Researcher: A helix tryptophan lies beside a proline-bearing loop at this site on thioredoxin 2 from Escherichia coli O6:H1. The binder is a nanobody, numbered sequentially rather than by an antibody scheme.

Target: MNTVCTHCQAINRIPDDRIEDAAKCGRCGHDLFDGEVINATGETLDKLLKDDLPVVIDFWAPWCGPCRNFAPIFEDVAQERSGKVRFVKVNTEAERELSSRFGIRSIPTIMIFKNGQVVDMLNGAVPKAPFDSWLNESL

Starting nanobody: QWQLVESGGGLVQAGGSLRLSCTASGFIVSRVVVGWYRQTAGNEREWVAFIFVNKSTLYADSVKGRFTISRDNAKNTVYLQMNSLKPEDTAVYYCAAKDDWSPDESWGQGTPVTVSS

Modeller: That tryptophan is W134, which meets binder L58 in CDR2. Binder F50 and F52 cover much of the target from L122 to P130. All structures and outcomes here are predictions, and experiments might show something different.

Researcher: Binder W101, in CDR3, has no stable target contact. Does W101M send binding up, down or flat?

Modeller: Flat, by prediction, so the template, our best design so far, stays. Methionine grazes target P66. The backbone of binder S102 gains a hydrogen bond to target N69, while binder V33 leaves target G124, changes that may cancel out.

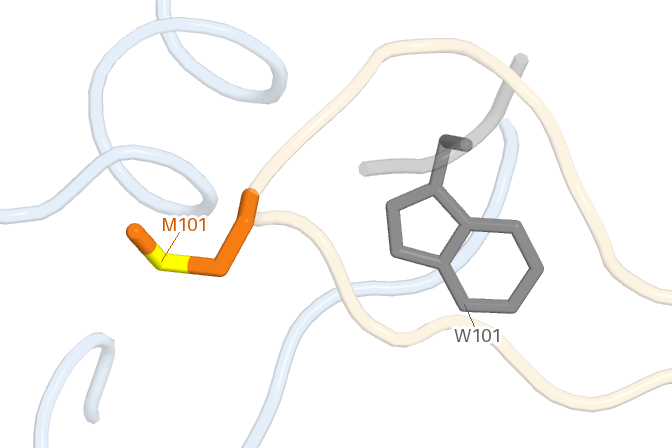
W101M, with the old side chain gray and the new orange; target residues, otherwise blue, are too distant to appear. Here and below, any dashes link polar atoms that lie close in one sampled model; the text counts only contacts that most of the models share.

Researcher: Its neighbour D100 rests against target N69. What happens to binding with D100R?

Modeller: Predicted binding deteriorates sharply, and the nanobody has no reliable placement. The longer side chain or reversed charge may disturb CDR3, but there are no dependable contacts to tell us.

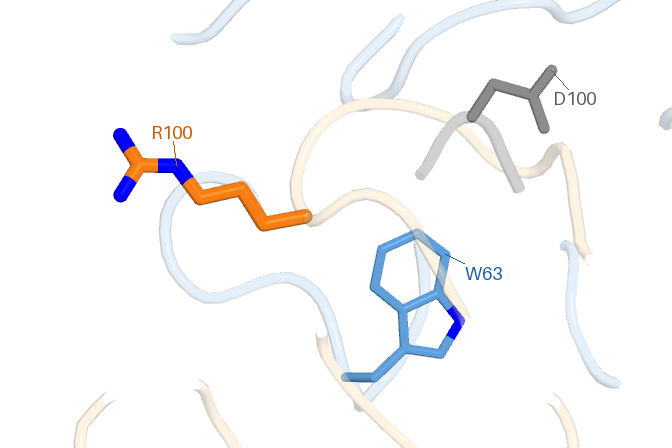
D100R with target W63, the old binder overlaid on the new pose.

Researcher: Binder S56, in CDR2, just brushes target L122. Is S56K expected to enhance or reduce affinity?

Modeller: It is expected to enhance it, and becomes the template. Lysine forms a salt bridge with target D120 and lies against L122, although binder F50 loses target V126. Its hydrocarbon stem and positive tip seem to suit a strand offering both a leucine and an acid.

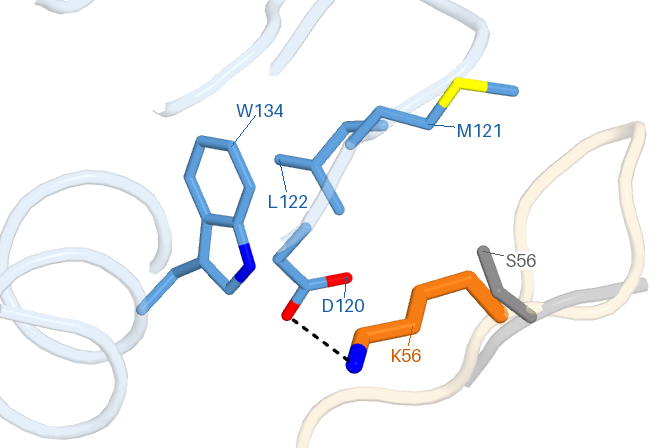
S56K with target D120, M121, L122 and W134.

Researcher: Binder F52, also in CDR2, now covers target L122, G124 and V126. Up, down or flat for F52Q?

Modeller: Far down in the prediction, with no trustworthy bound arrangement. Flexible, polar glutamine probably cannot replace a flat ring on this largely nonpolar patch.

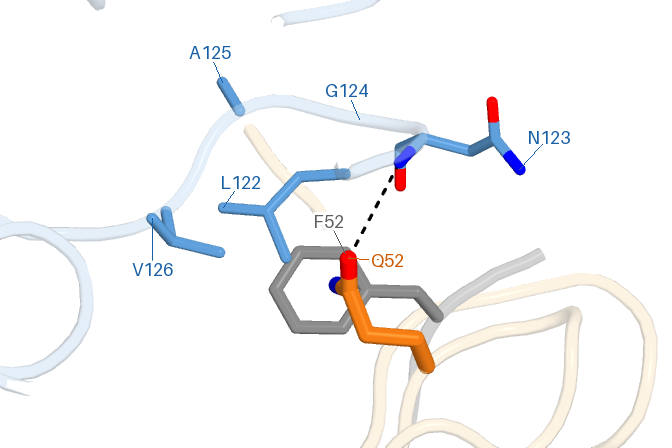
F52Q with the target stretch from L122 to V126.

Researcher: Binder S102, in CDR3, makes no consistent target contact. What happens with S102A?

Modeller: Modelled binding deteriorates, so serine stays. Alanine makes no consistent contact either. Binder K98 gains target P66, but binder F52 and N54 lose their packing against target G124 and N123, respectively. Nothing at position 102 itself explains the result.

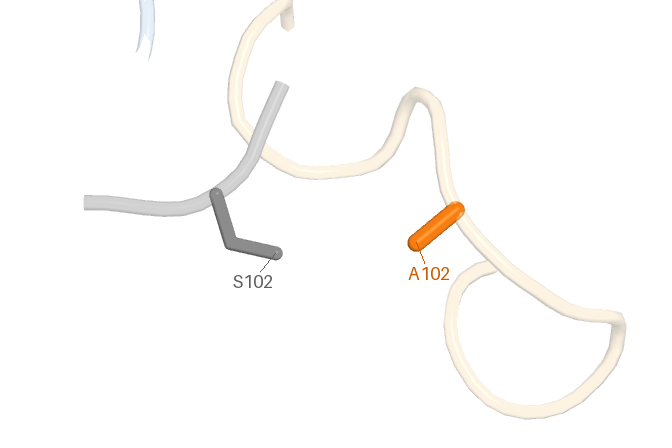
S102A, the old binder overlaid on the new pose, with no target residue near enough to draw.

Researcher: Binder K56 pairs with target D120 and leans on L122. Is K56W expected to be enhancing or reducing?

Modeller: Strongly reducing is the expectation, and no convincing pose emerges. Tryptophan cannot supply the salt bridge, and its rigid bulk may fit poorly here.

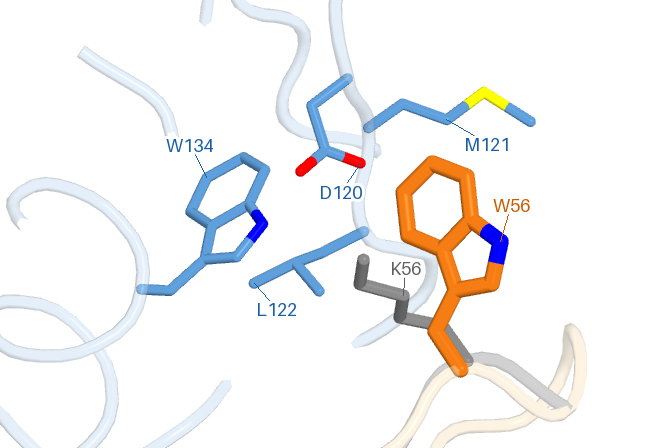
K56W with target D120, M121, L122 and W134.

Researcher: Back to binder F52, over target L122, G124 and V126. Does F52L move binding up, down or neither?

Modeller: Far down, as computed. Leucine keeps only V126 of those three. Binder V33 loses target G124, and binder N54 loses its hydrogen bond and packing with target N123, though the backbone of binder Y59 bonds to target S133. Together with glutamine, this suggests that the patch needs the ring's breadth as well as its hydrophobicity.

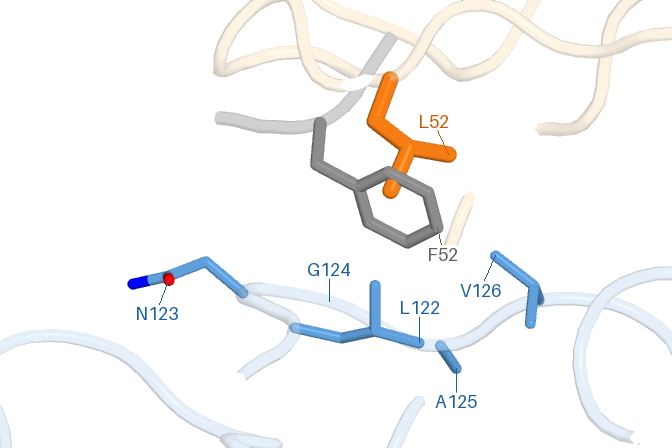
F52L with target L122 through V126.

Researcher: Binder V33, in CDR1, sits against target G124. What happens when the binder carries V33I?

Modeller: Binding is predicted to deteriorate. Isoleucine only skims target A125 and V126, binder F52 loses target G124, and binder N54 lets go of target N123. Binder F50, Y59 and W101 gain contacts with target V126, S133 and W63, respectively, apparently without compensating. The extra methyl group may spoil a close fit over the glycine.

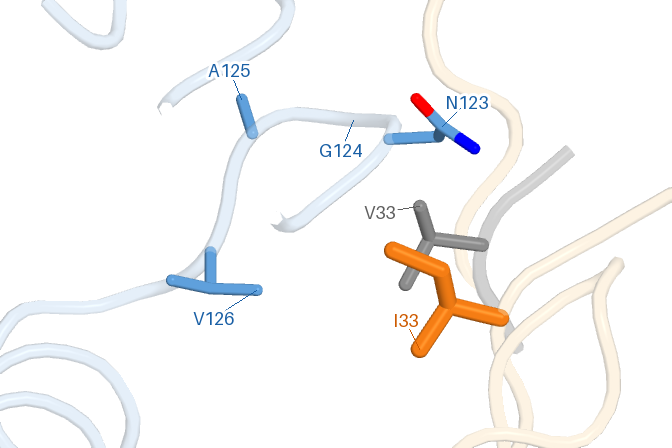
V33I with target N123, G124, A125 and V126.

Researcher: Binder V53, in CDR2, makes glancing contact with target N123. Should we expect V53R to enhance or reduce affinity?

Modeller: It is expected to do neither, so valine stays. Arginine lies against N123, and their backbones form a hydrogen bond. Binder F52 also reaches N123, and the backbone of binder D99 bonds to target N69. Why these additions bring no benefit is unclear.

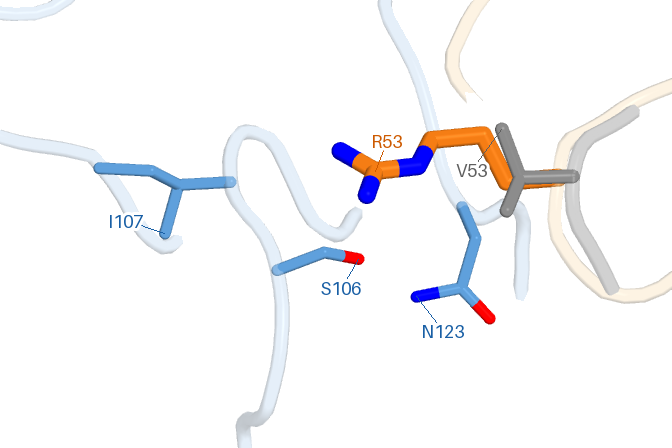
V53R with target S106, I107 and N123.

Researcher: Binder K98, in CDR3, scarcely reaches target P127. Up, down or flat with K98D?

Modeller: Up, by prediction, and the substitution joins K56 in the template. Aspartate only grazes target P66, but binder D99 gains a hydrogen bond to target N69. The benefit may be indirect, with the shorter, negative side chain changing how CDR3 sits.

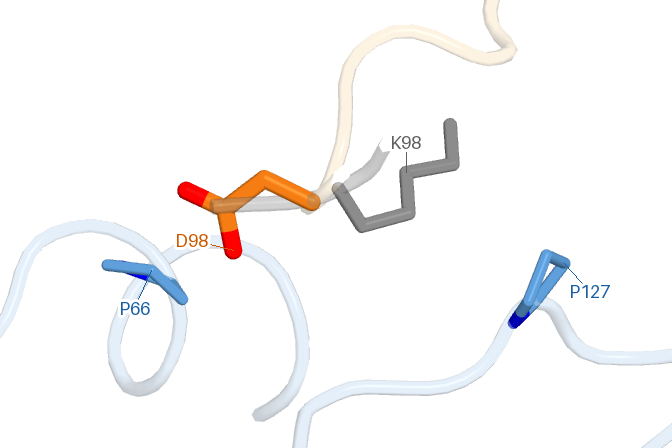
K98D with target P66 and P127.

Researcher: What happens if that binder aspartate, lightly touching target P66, is replaced in D98V?

Modeller: Predicted binding probably deteriorates, and aspartate stays. Valine nestles against target A125, V126 and P127, and binder L58 gains target L122. However, binder W101 trades target P127 for N69, and binder D99 loses its hydrogen bond to N69. The arrangement of the loop may matter more than packing by position 98 itself.

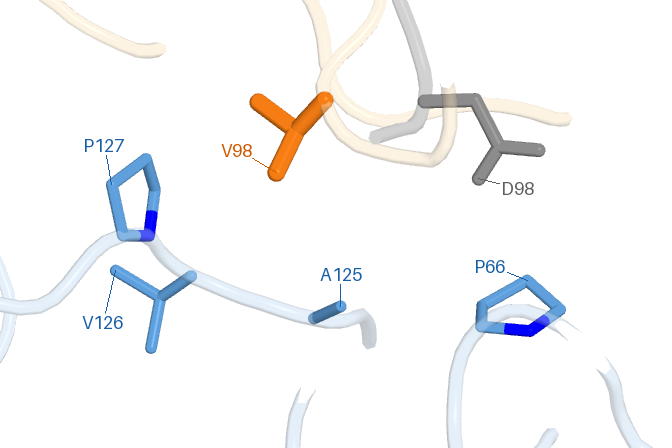
D98V with target P66, A125, V126 and P127.

Researcher: Binder K56 still engages target D120 and L122. Is K56L expected to be affinity-enhancing or affinity-reducing?

Modeller: It is expected to reduce affinity greatly. Leucine merely brushes target M121 and L122, and the salt bridge is gone. Serine, tryptophan and leucine all trail lysine, which points to a need for positive charge within reach of target D120.

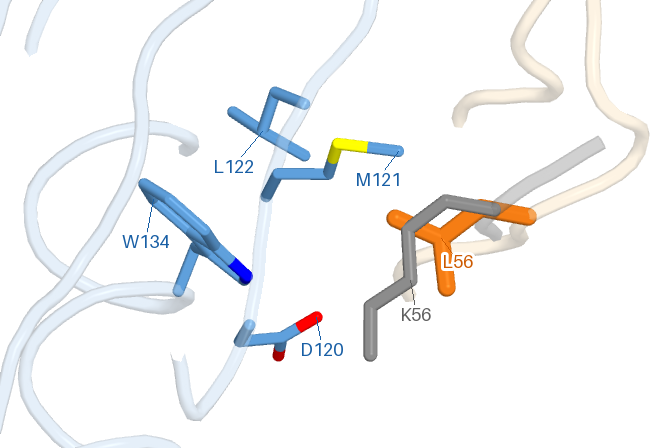
K56L with target D120, M121, L122 and W134.

Researcher: Binder P103, in CDR3, has no lasting contact with the target. Up, down or flat for P103E?

Modeller: Computed binding goes up, making this the template. Glutamate has no lasting contact either, but binder W101 now meets target I73. Removing proline's backbone constraint may let the loop settle differently, though the added charge could also contribute.

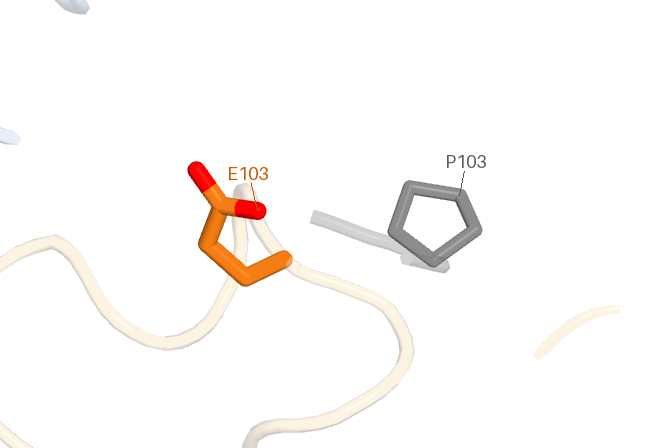
P103E, the old binder overlaid on the new pose, with no target residue close enough to show.

Researcher: In this template, binder S102 forms a hydrogen bond with target N69. What happens with S102A here?

Modeller: Binding is predicted to improve, and alanine is kept. It rests against N69 in place of the hydrogen bond. The same substitution fares worse in the trial without D98 and E103, so those changes may position the loop where a methyl group is useful. Their separate roles in this reversal are untested.

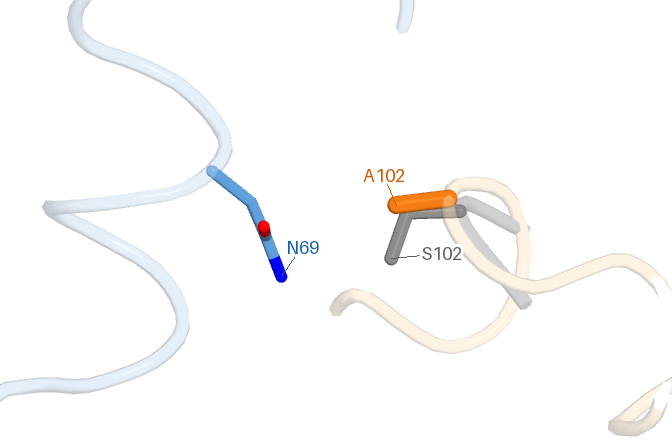
S102A with target N69.

Researcher: Which design is best overall?

Modeller: The one carrying S56K, K98D, S102A and P103E, whose modelled interface is confident and whose predicted binding is far better than the starting nanobody's.

Its sequence: QWQLVESGGGLVQAGGSLRLSCTASGFIVSRVVVGWYRQTAGNEREWVAFIFVNKKTLYADSVKGRFTISRDNAKNTVYLQMNSLKPEDTAVYYCAADDDWAEDESWGQGTPVTVSS

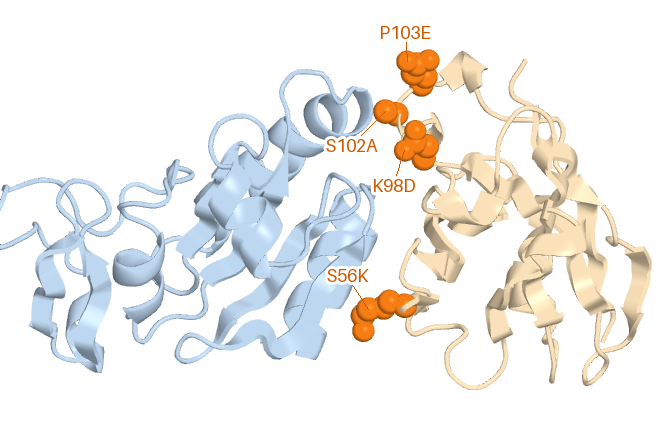
The whole final complex, with the target pale blue, the binder pale orange and side chains that differ from the start as orange spheres.

Researcher: What does this target want from a binder?

Modeller: The predictions favor lysine at binder position 56, beside target D120 and L122, and phenylalanine at 52, spread over the target from L122 to V126. Every replacement tried for either carries a large predicted cost. They also favor compact valine at binder position 33 against target G124, with binder N54 keeping its hydrogen bond to target N123.

Binder W47, F50 and L58 supply hydrophobic contacts around target P130 and W134, while target E137 pairs with binder K64 and lies near the like charge of binder D61. No trial varies those positions.

In CDR3, the favored combination is D98, A102 and E103, with binder D99 bonding to target N69. Binder W101 then covers target I73 and A125 through P127, and bonds to the A125 backbone. The predictions argue against arginine at binder position 100, extra bulk at 33, losing the ring at 52 or the charge at 56, and assuming that alanine at 102 helps whatever its neighbours are.